# Refining an antibody against an archaeal MoaD/ThiS protein

A loop tyrosine stands out on the target, an archaeal MoaD/ThiS family protein: the starting antibody holds it by both backbone and side chain. Every structure and binding outcome here is computed rather than measured.

Target sequence: MKITVRLFGRYKDITGKDQIKLDISAGNTLRDVVDTFVKQYPVTEKDKSRMMVSKNKMYASFDTTIIEGDEITLSPPVVSGG

Starting antibody Fv: VH: EVQLLESGGGLVQPGGSLRLSCAASGFSIIGYLISWVRQAPGKGLEWVSAIVGANGNTYYADSVKGRFTISRDNSKNTLYLQMNSLRAEDTAVYYCAKDIPPTGPFGFWGQGTLVTVSS VL: DIQMTQSPSSLSASVGDRVTITCRASQSISDELNWYQQKPGKAPKLLIYAAKTLQSGVPSRFSGSGSGTDFTLTISSLQPEDFATYYCQQSYDAAPTFGQGTKVEIK

Co-folded model of the target and the binder:
């Protein structure tokens, strides 16, 4: 399935865009979105387990299912306080 | 309507402990990032700690790391800040604030609870 | 950490004046900047997010502009109820930081 994701923080700089399309070839969860994004942008591998992910204006767990038309966002995790 | 109600503030001696609560209503904390933000008397705003309701991930400012612990109880729609080894510079009004995903501003704030650390 | 510097620290103005407050980030934060109003004894209130988007219920005399490192909050015609301290805050890094505040006093 094809999913449009909005990007925040340094992910906009890494991709050069404020949104991208991902082709989710297997599965239908937010984990699959994160895995696909990290494969396309390997510099984000360090973020994978803690990435901030939202579905339809709420943060959600990686096990959350998605469908085409869902509003999906990816943001870098909080690394340290400040 | 979205409401956040802080409680548990008070007077405590340096080195002491205090536990703050933030009772949320009108929304489920599971879907949001909830923060503690403090303001020392006559000073500006300082972010202290946050928790993501969905996965329980926690974050701390360097100034409180190792001394403060944020937690939540999703069944009570409440989050907590355990403050240990308190110092005079921790004296502040402590606000609980809910973000607005995905953009992340602090869209809703409680009225705050005062913590005074004094000999 | 991303440092946020507001200018001025305080100002006095008359009802009806156009007021501008600036906020500068120590690095580019794209448009991920928010503005808050705080009145004495009250919690902060969100005015503007994403640099220029007005929060629901905020009067249209408030506006925001800027991108990258330099941002401005404008009050087009100052009202008596606008006496407050204003804070900028970046959400580009998930560990947010605030400007030091700008106190607006009504003459």
């Amino acid at each position: 399935m094809k999913i449009t994701v909005r990007l925040f923080g340094r992910y906009k700089d890494i991709t050069g865009k404020d949104q991208i399309k991902l082709d989710i070839s297997a599965g239908n969860t937010l984990r699959d979105v994160v895995d696909t994004f990290v494969k396309q942008y390997p510099v984000t591998e360090k973020d994978k387990s803690r990435m901030m992910v939202s579905k339809n204006k709420m943060y959600a767990s990686f096990d959350t299912t998605i469908i085409e038309g869902d509003e999906i966002t990816l943001s870098p995790p909080v690394v340290s306080g400040g | 309507e979205v409401q956040l109600l802080e409680s548990g503030g008070g007077l405590v001696q340096p080195g002491g402990s205090l536990r703050l609560s933030c009772a949320a209503s009108g929304f489920s904390i599971i879907g949001y990032l909830i923060s503690w933000v403090r303001q020392a008397p006559g000073k500006g705003l300082e972010w202290v700690s946050a928790i993501v309701g969905a996965n329980g991930n926690t974050y701390y400012a360097d100034s409180v790391k190792g001394r403060f612990t944020i937690s939540r109880d999703n069944s009570k729609n409440t989050l907590y800040l355990q403050m240990n080894s308190l110092r005079a510079e921790d004296t502040a009004v402590y606000y609980c604030a809910k973000d607005i995903p995905p953009t992340g501003p602090f869209g809703f704030w409680g009225q705050g609870t005062l913590v005074t650390v004094s000999s | 950490d991303i440092q946020m510097t507001q200018s001025p620290s305080s100002l006095s103005a008359s009802v009806g004046d156009r007021v501008t407050i600036t906020c500068r980030a120590s690095q580019s934060i794209s448009d991920e900047l928010n503005w808050y109003q705080q009145k004495p004894g009250k919690a902060p209130k969100l005015l503007i997010y994403a640099a220029k988007t007005l929060q629901s219920g905020v009067p249209s005399r408030f506006s925001g502009s800027g991108s990258g490192t330099d941002f401005t909050l404008t009050i087009s015609s100052l009202q008596p109820e606008d006496f407050a301290t204003y804070y900028c805050q970046q959400s580009y890094d998930a560990a947010p930081t605030f400007g030091q505040g700008t106190k607006v006093e009504i003459k």

Numbering is sequential within each chain. Antibody residues are labelled VH or VL, and unlabelled residues belong to the target. That tyrosine is target Tyr59, not to be confused with VH Tyr59. Each design is built on and compared with the baseline, the best design so far.

## 1. VH N57R

With VH N57R, the predicted binding call is weaker than the baseline. VH Asn57, in CDR-H2, only brushes target Arg50. Arginine sets one positive charge beside another, and repulsion is the likely cost. The starting antibody remains the baseline.

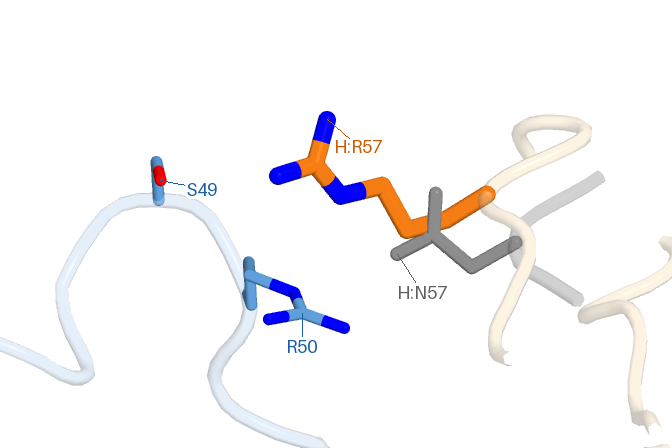
VH N57R near target Ser49 and Arg50, with the old side chain gray, the new one orange and target residues blue. These views use one predicted model apiece and draw its polar contacts as dashes; some don't hold up in repeat predictions, and the text doesn't count them.

## 2. VH L33Q and V52A

When VH L33Q and V52A are combined, predicted binding suffers. VH Leu33, in CDR-H1, rests against target Tyr59, whereas glutamine only grazes it and Met52. VH Ala52 keeps the valine's contact with Met52. Losing nonpolar cover on the tyrosine may matter, but the effects cannot be separated. Both substitutions are dropped.

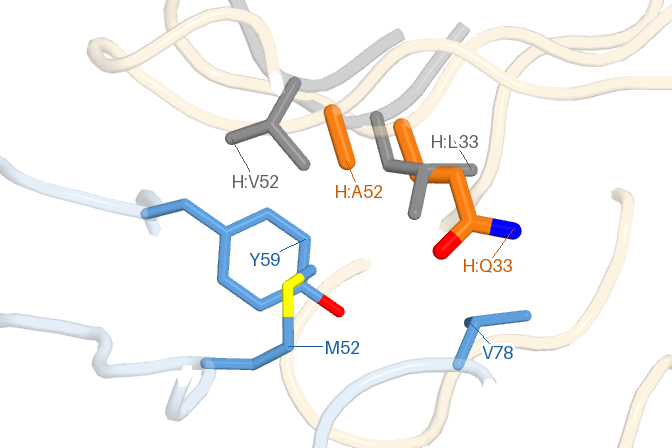
VH L33Q and V52A with target Met52, Tyr59 and Val78.

## 3. VL E32M and A94L

Together, VL E32M and A94L make the antibody a less potent binder in the model. VL Glu32, in CDR-L1, touches Phe8, hydrogen-bonds to the Gly9 backbone and forms a salt bridge with Lys12. Methionine merely lies against Gly9. In CDR-L3, leucine trades VL Ala94's contact with Val78 for glancing touches along Pro77 to Ser80. Either loss could be responsible, and neither substitution is kept.

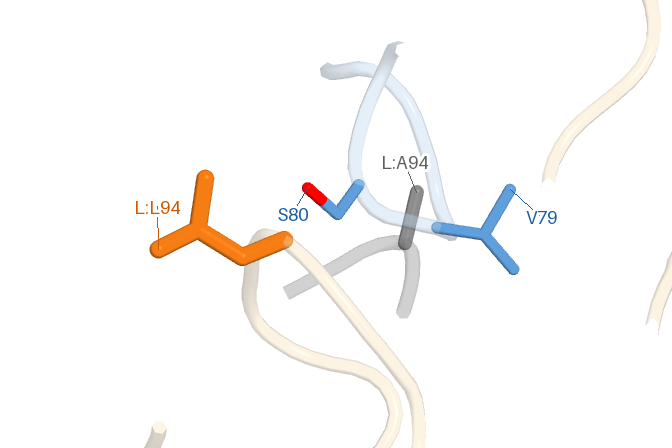
VL A94L near target Val79 and Ser80, with the old binder laid onto the new pose.

## 4. VH T103S

The computed affinity of VH T103S comes out about even with the baseline. VH Thr103, in CDR-H3, leans on Phe8, while serine, a methyl group smaller, scarcely reaches it. That contact apparently contributes little. Threonine stays.

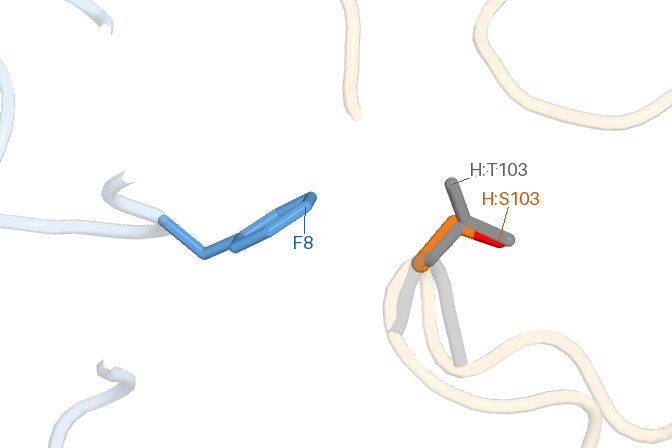
VH T103S beside target Phe8.

## 5. VL A94P

The affinity of VL A94P is estimated to be higher than the baseline's. Alanine contacts Val78, and proline nestles against both Pro77 and Val78. Its compact ring probably suits this nonpolar stretch and may also stiffen CDR-L3. This design becomes the baseline.

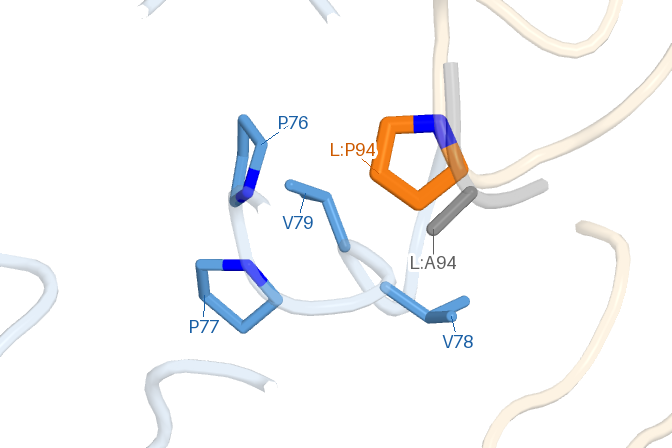
VL A94P against target Pro76, Pro77, Val78 and Val79.

## 6. VH Y59H

For VH Y59H, the predicted call is essentially unchanged. VH Tyr59, in CDR-H2, lies against Arg50 and Val78, and histidine retains only Val78. A smaller ring seems sufficient but offers no advantage, so tyrosine stays.

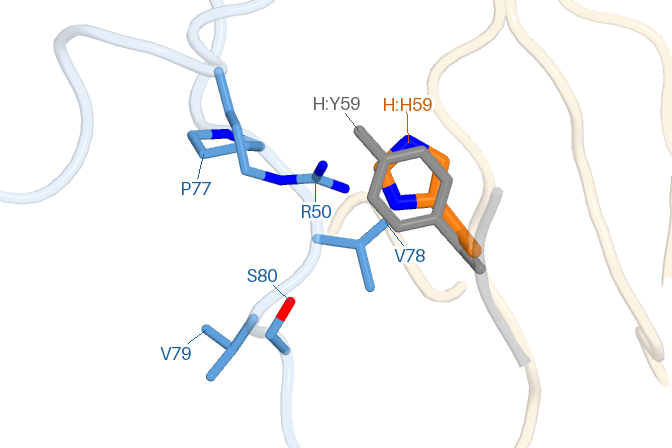
VH Y59H with target Arg50 and Pro77 through Ser80.

## 7. VH P102W

With VH P102W, modelled binding suffers. VH Pro102 fits against Phe8 and Thr73, while tryptophan meets Lys57 and Glu71 instead. The large ring probably cannot occupy the proline's space, and CDR-H3 also loses a backbone constraint. Proline stays.

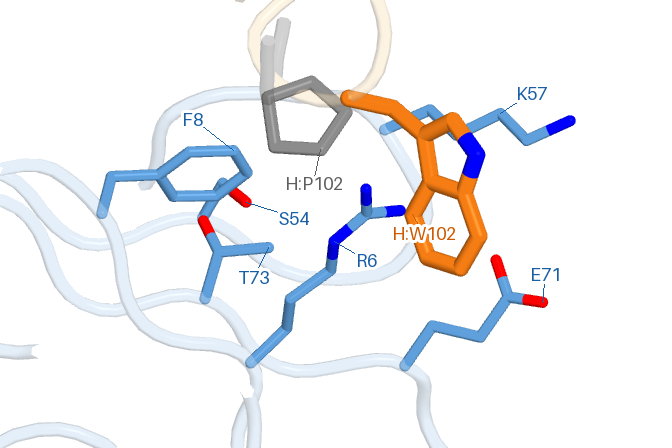
VH P102W among target Arg6, Phe8, Ser54, Lys57, Glu71 and Thr73.

## 8. VL P94V

VL P94V is predicted to make the binder less potent. Valine touches Pro77 and Val78 just as proline does, although VH Lys65 in the framework loses contact with Gly81. The local contacts do not explain the decline, which may reflect proline's hold on the loop's shape. VL Pro94 is retained.

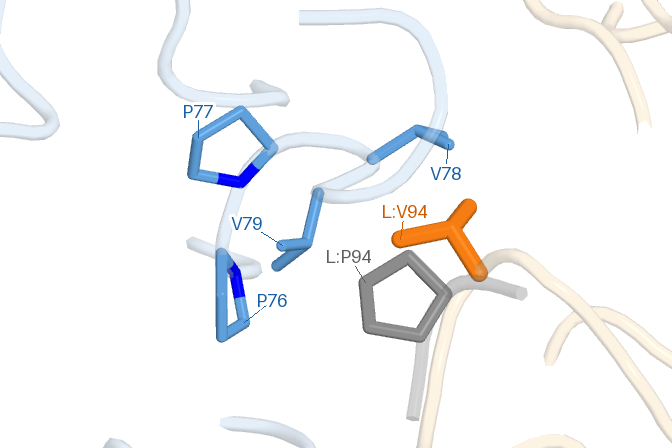
VL P94V against target Pro76, Pro77, Val78 and Val79.

## 9. VH N57M and VL D31P

Combining VH N57M with VL D31P, predicted affinity comes out behind the baseline. Methionine settles against Arg50, which asparagine hardly reaches. Proline, however, removes VL Asp31's salt bridge with Lys12, and VL Ser30's hydrogen bond to that lysine shifts to one involving backbone. The disruption around Lys12 may outweigh any benefit from methionine, but neither substitution is tested alone. Both are dropped.

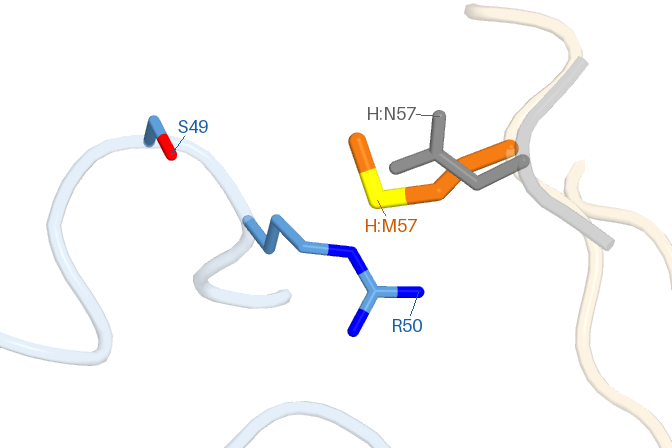
VH N57M near target Ser49 and Arg50.

## 10. VH D99E and VL Y92F

With VH D99E and VL Y92F, affinity is estimated to be close to the baseline's. Glutamate preserves VH Asp99's hydrogen bond to target Tyr59 and also presses against it. Phenylalanine keeps VL Tyr92's contacts with Gly9 and Arg10 but, lacking the hydroxyl, loses the hydrogen bond to Asp13. That bond looks dispensable, unless the two effects cancel. The baseline is unchanged.

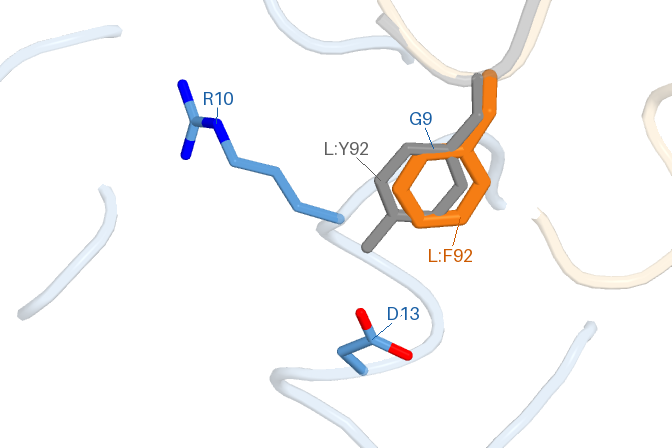
VL Y92F with target Gly9, Arg10 and Asp13.

## 11. VH N57F and VL Y92F

For VH N57F with VL Y92F, the predicted call is improved binding. VH Phe57 lies against Arg50, and an aromatic ring is a good partner for arginine's flat, charged group. VL Phe92 again keeps Gly9 and Arg10 while giving up Asp13. Design 10 makes VH Phe57 the likelier source of the gain, although it is never isolated. Both substitutions enter the baseline.

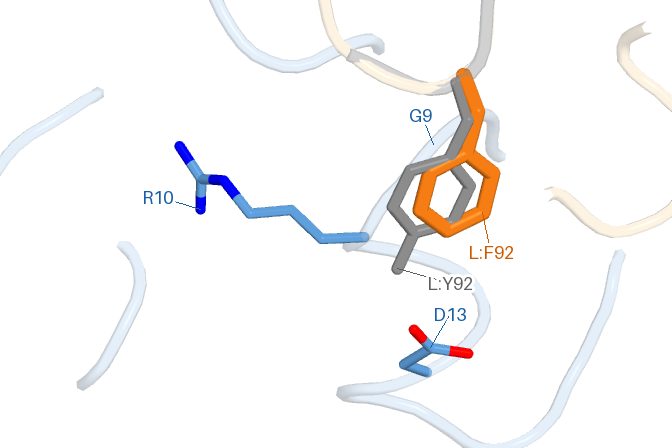
VL Y92F beside target Gly9, Arg10 and Asp13.

## 12. VH Y32L

With VH Y32L, computed binding suffers. VH Tyr32, in CDR-H1, skims target Lys57, Met58 and Tyr59, and leucine skims only the last. Such light contacts explain little, so the ring may instead help support the antibody's loops. Tyrosine stays.

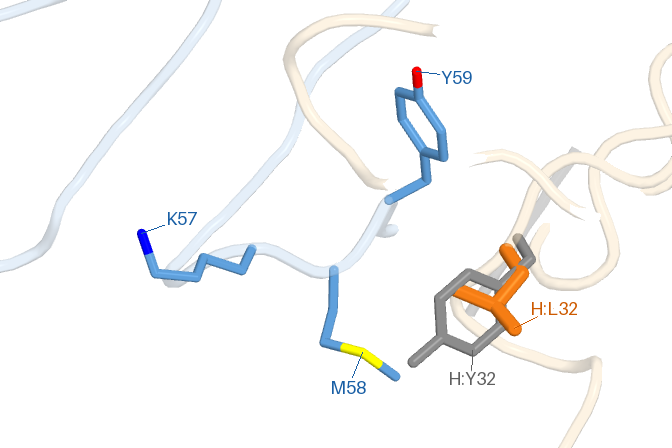
VH Y32L near target Lys57, Met58 and Tyr59.

## 13. VH Y32F and VL F92L

VH Y32F and VL F92L together render the binder far less potent in the prediction. VH Phe32 keeps the tyrosine's light contacts, but VL Leu92 holds only Gly9 and loses Arg10. Other contacts also disappear: VL Ser30 with Lys12, VL Glu32 with Phe8, and VH Pro101 with Lys57. The ring at VL 92 may help seat the neighbouring interface, though the VH substitution could share the blame. Neither is kept.

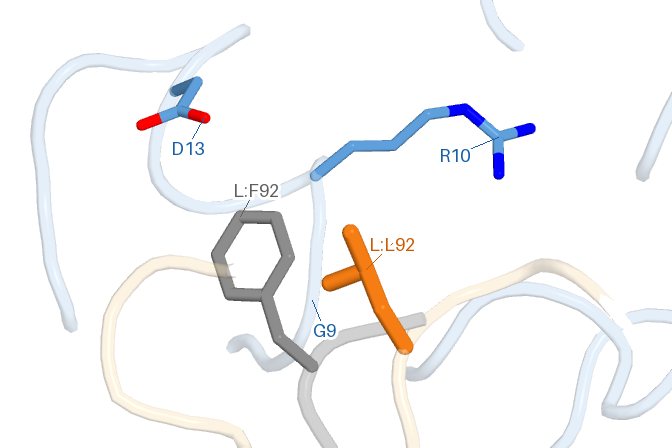
VL F92L with target Gly9, Arg10 and Asp13.

## 14. VH T103E

The modelled affinity of VH T103E comes out ahead of the baseline. Threonine by now only grazes Phe8, whereas glutamate forms a salt bridge with Arg6 on a target strand. VH Phe57 also gains contact with Phe62. Since serine made little difference here, the new charge pair is the probable benefit. This design becomes the baseline.

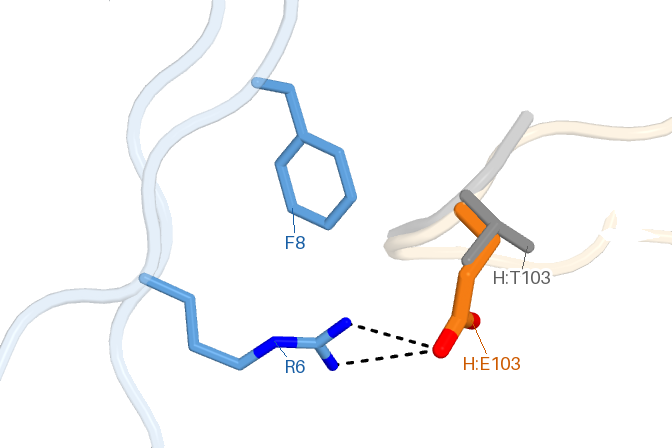
VH T103E with target Arg6 and Phe8.

## 15. VH L33V and G104T

With VH L33V and G104T, affinity is estimated to be lower than the baseline's. Valine still contacts target Tyr59, but threonine loses VH Gly104's faint touch on it and finds no steady partner. VH Asp99's hydrogen bond to that tyrosine disappears, as does VH Phe57's contact with Phe62. Either a shorter side chain at VH 33 or added bulk in CDR-H3 could unsettle the fit. Both are dropped.

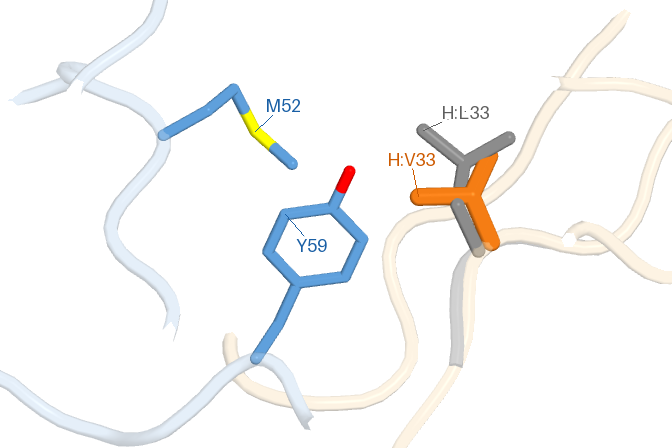
VH L33V beside target Met52 and Tyr59.

## The resulting antibody

Design 14 is the best overall, carrying VH N57F and T103E with VL Y92F and A94P. It is predicted to bind far better than the starting antibody, and its interface is modelled with confidence.

Final sequence: VH: EVQLLESGGGLVQPGGSLRLSCAASGFSIIGYLISWVRQAPGKGLEWVSAIVGANGFTYYADSVKGRFTISRDNSKNTLYLQMNSLRAEDTAVYYCAKDIPPEGPFGFWGQGTLVTVSS VL: DIQMTQSPSSLSASVGDRVTITCRASQSISDELNWYQQKPGKAPKLLIYAAKTLQSGVPSRFSGSGSGTDFTLTISSLQPEDFATYYCQQSFDPAPTFGQGTKVEIK

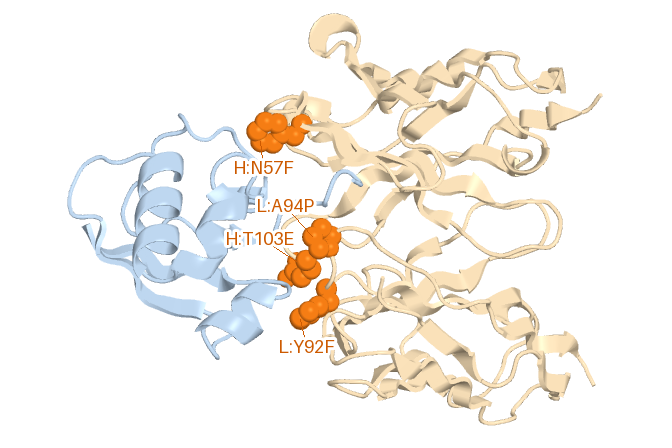
The final complex, with the target pale blue, the binder pale orange and side chains that differ from the start as orange spheres.

## What this target wants

The predictions favor keeping target Tyr59 enclosed by nonpolar VH Leu33 and Pro101, with hydrogen bonds from the VH Gly31 backbone and an acidic side chain at VH 99. They favor acids facing the target's basic residues, with VH Glu103 at Arg6 and VL Asp31 and Glu32 at Lys12. Aromatic rings appear to suit Arg50, met by VH 57, and Gly9 and Arg10, met by VL 92. Proline is preferred at VH 102, against Phe8 and Thr73, and at VL 94, against Pro76 to Val78.

The same predictions argue against positive charge beside Arg50, a bulky ring at VH 102, and leucine at VH 32. Designs that remove an acid near Lys12, replace VH Leu33 or lose the ring at VL 92 also fare worse, though that evidence comes only from paired substitutions.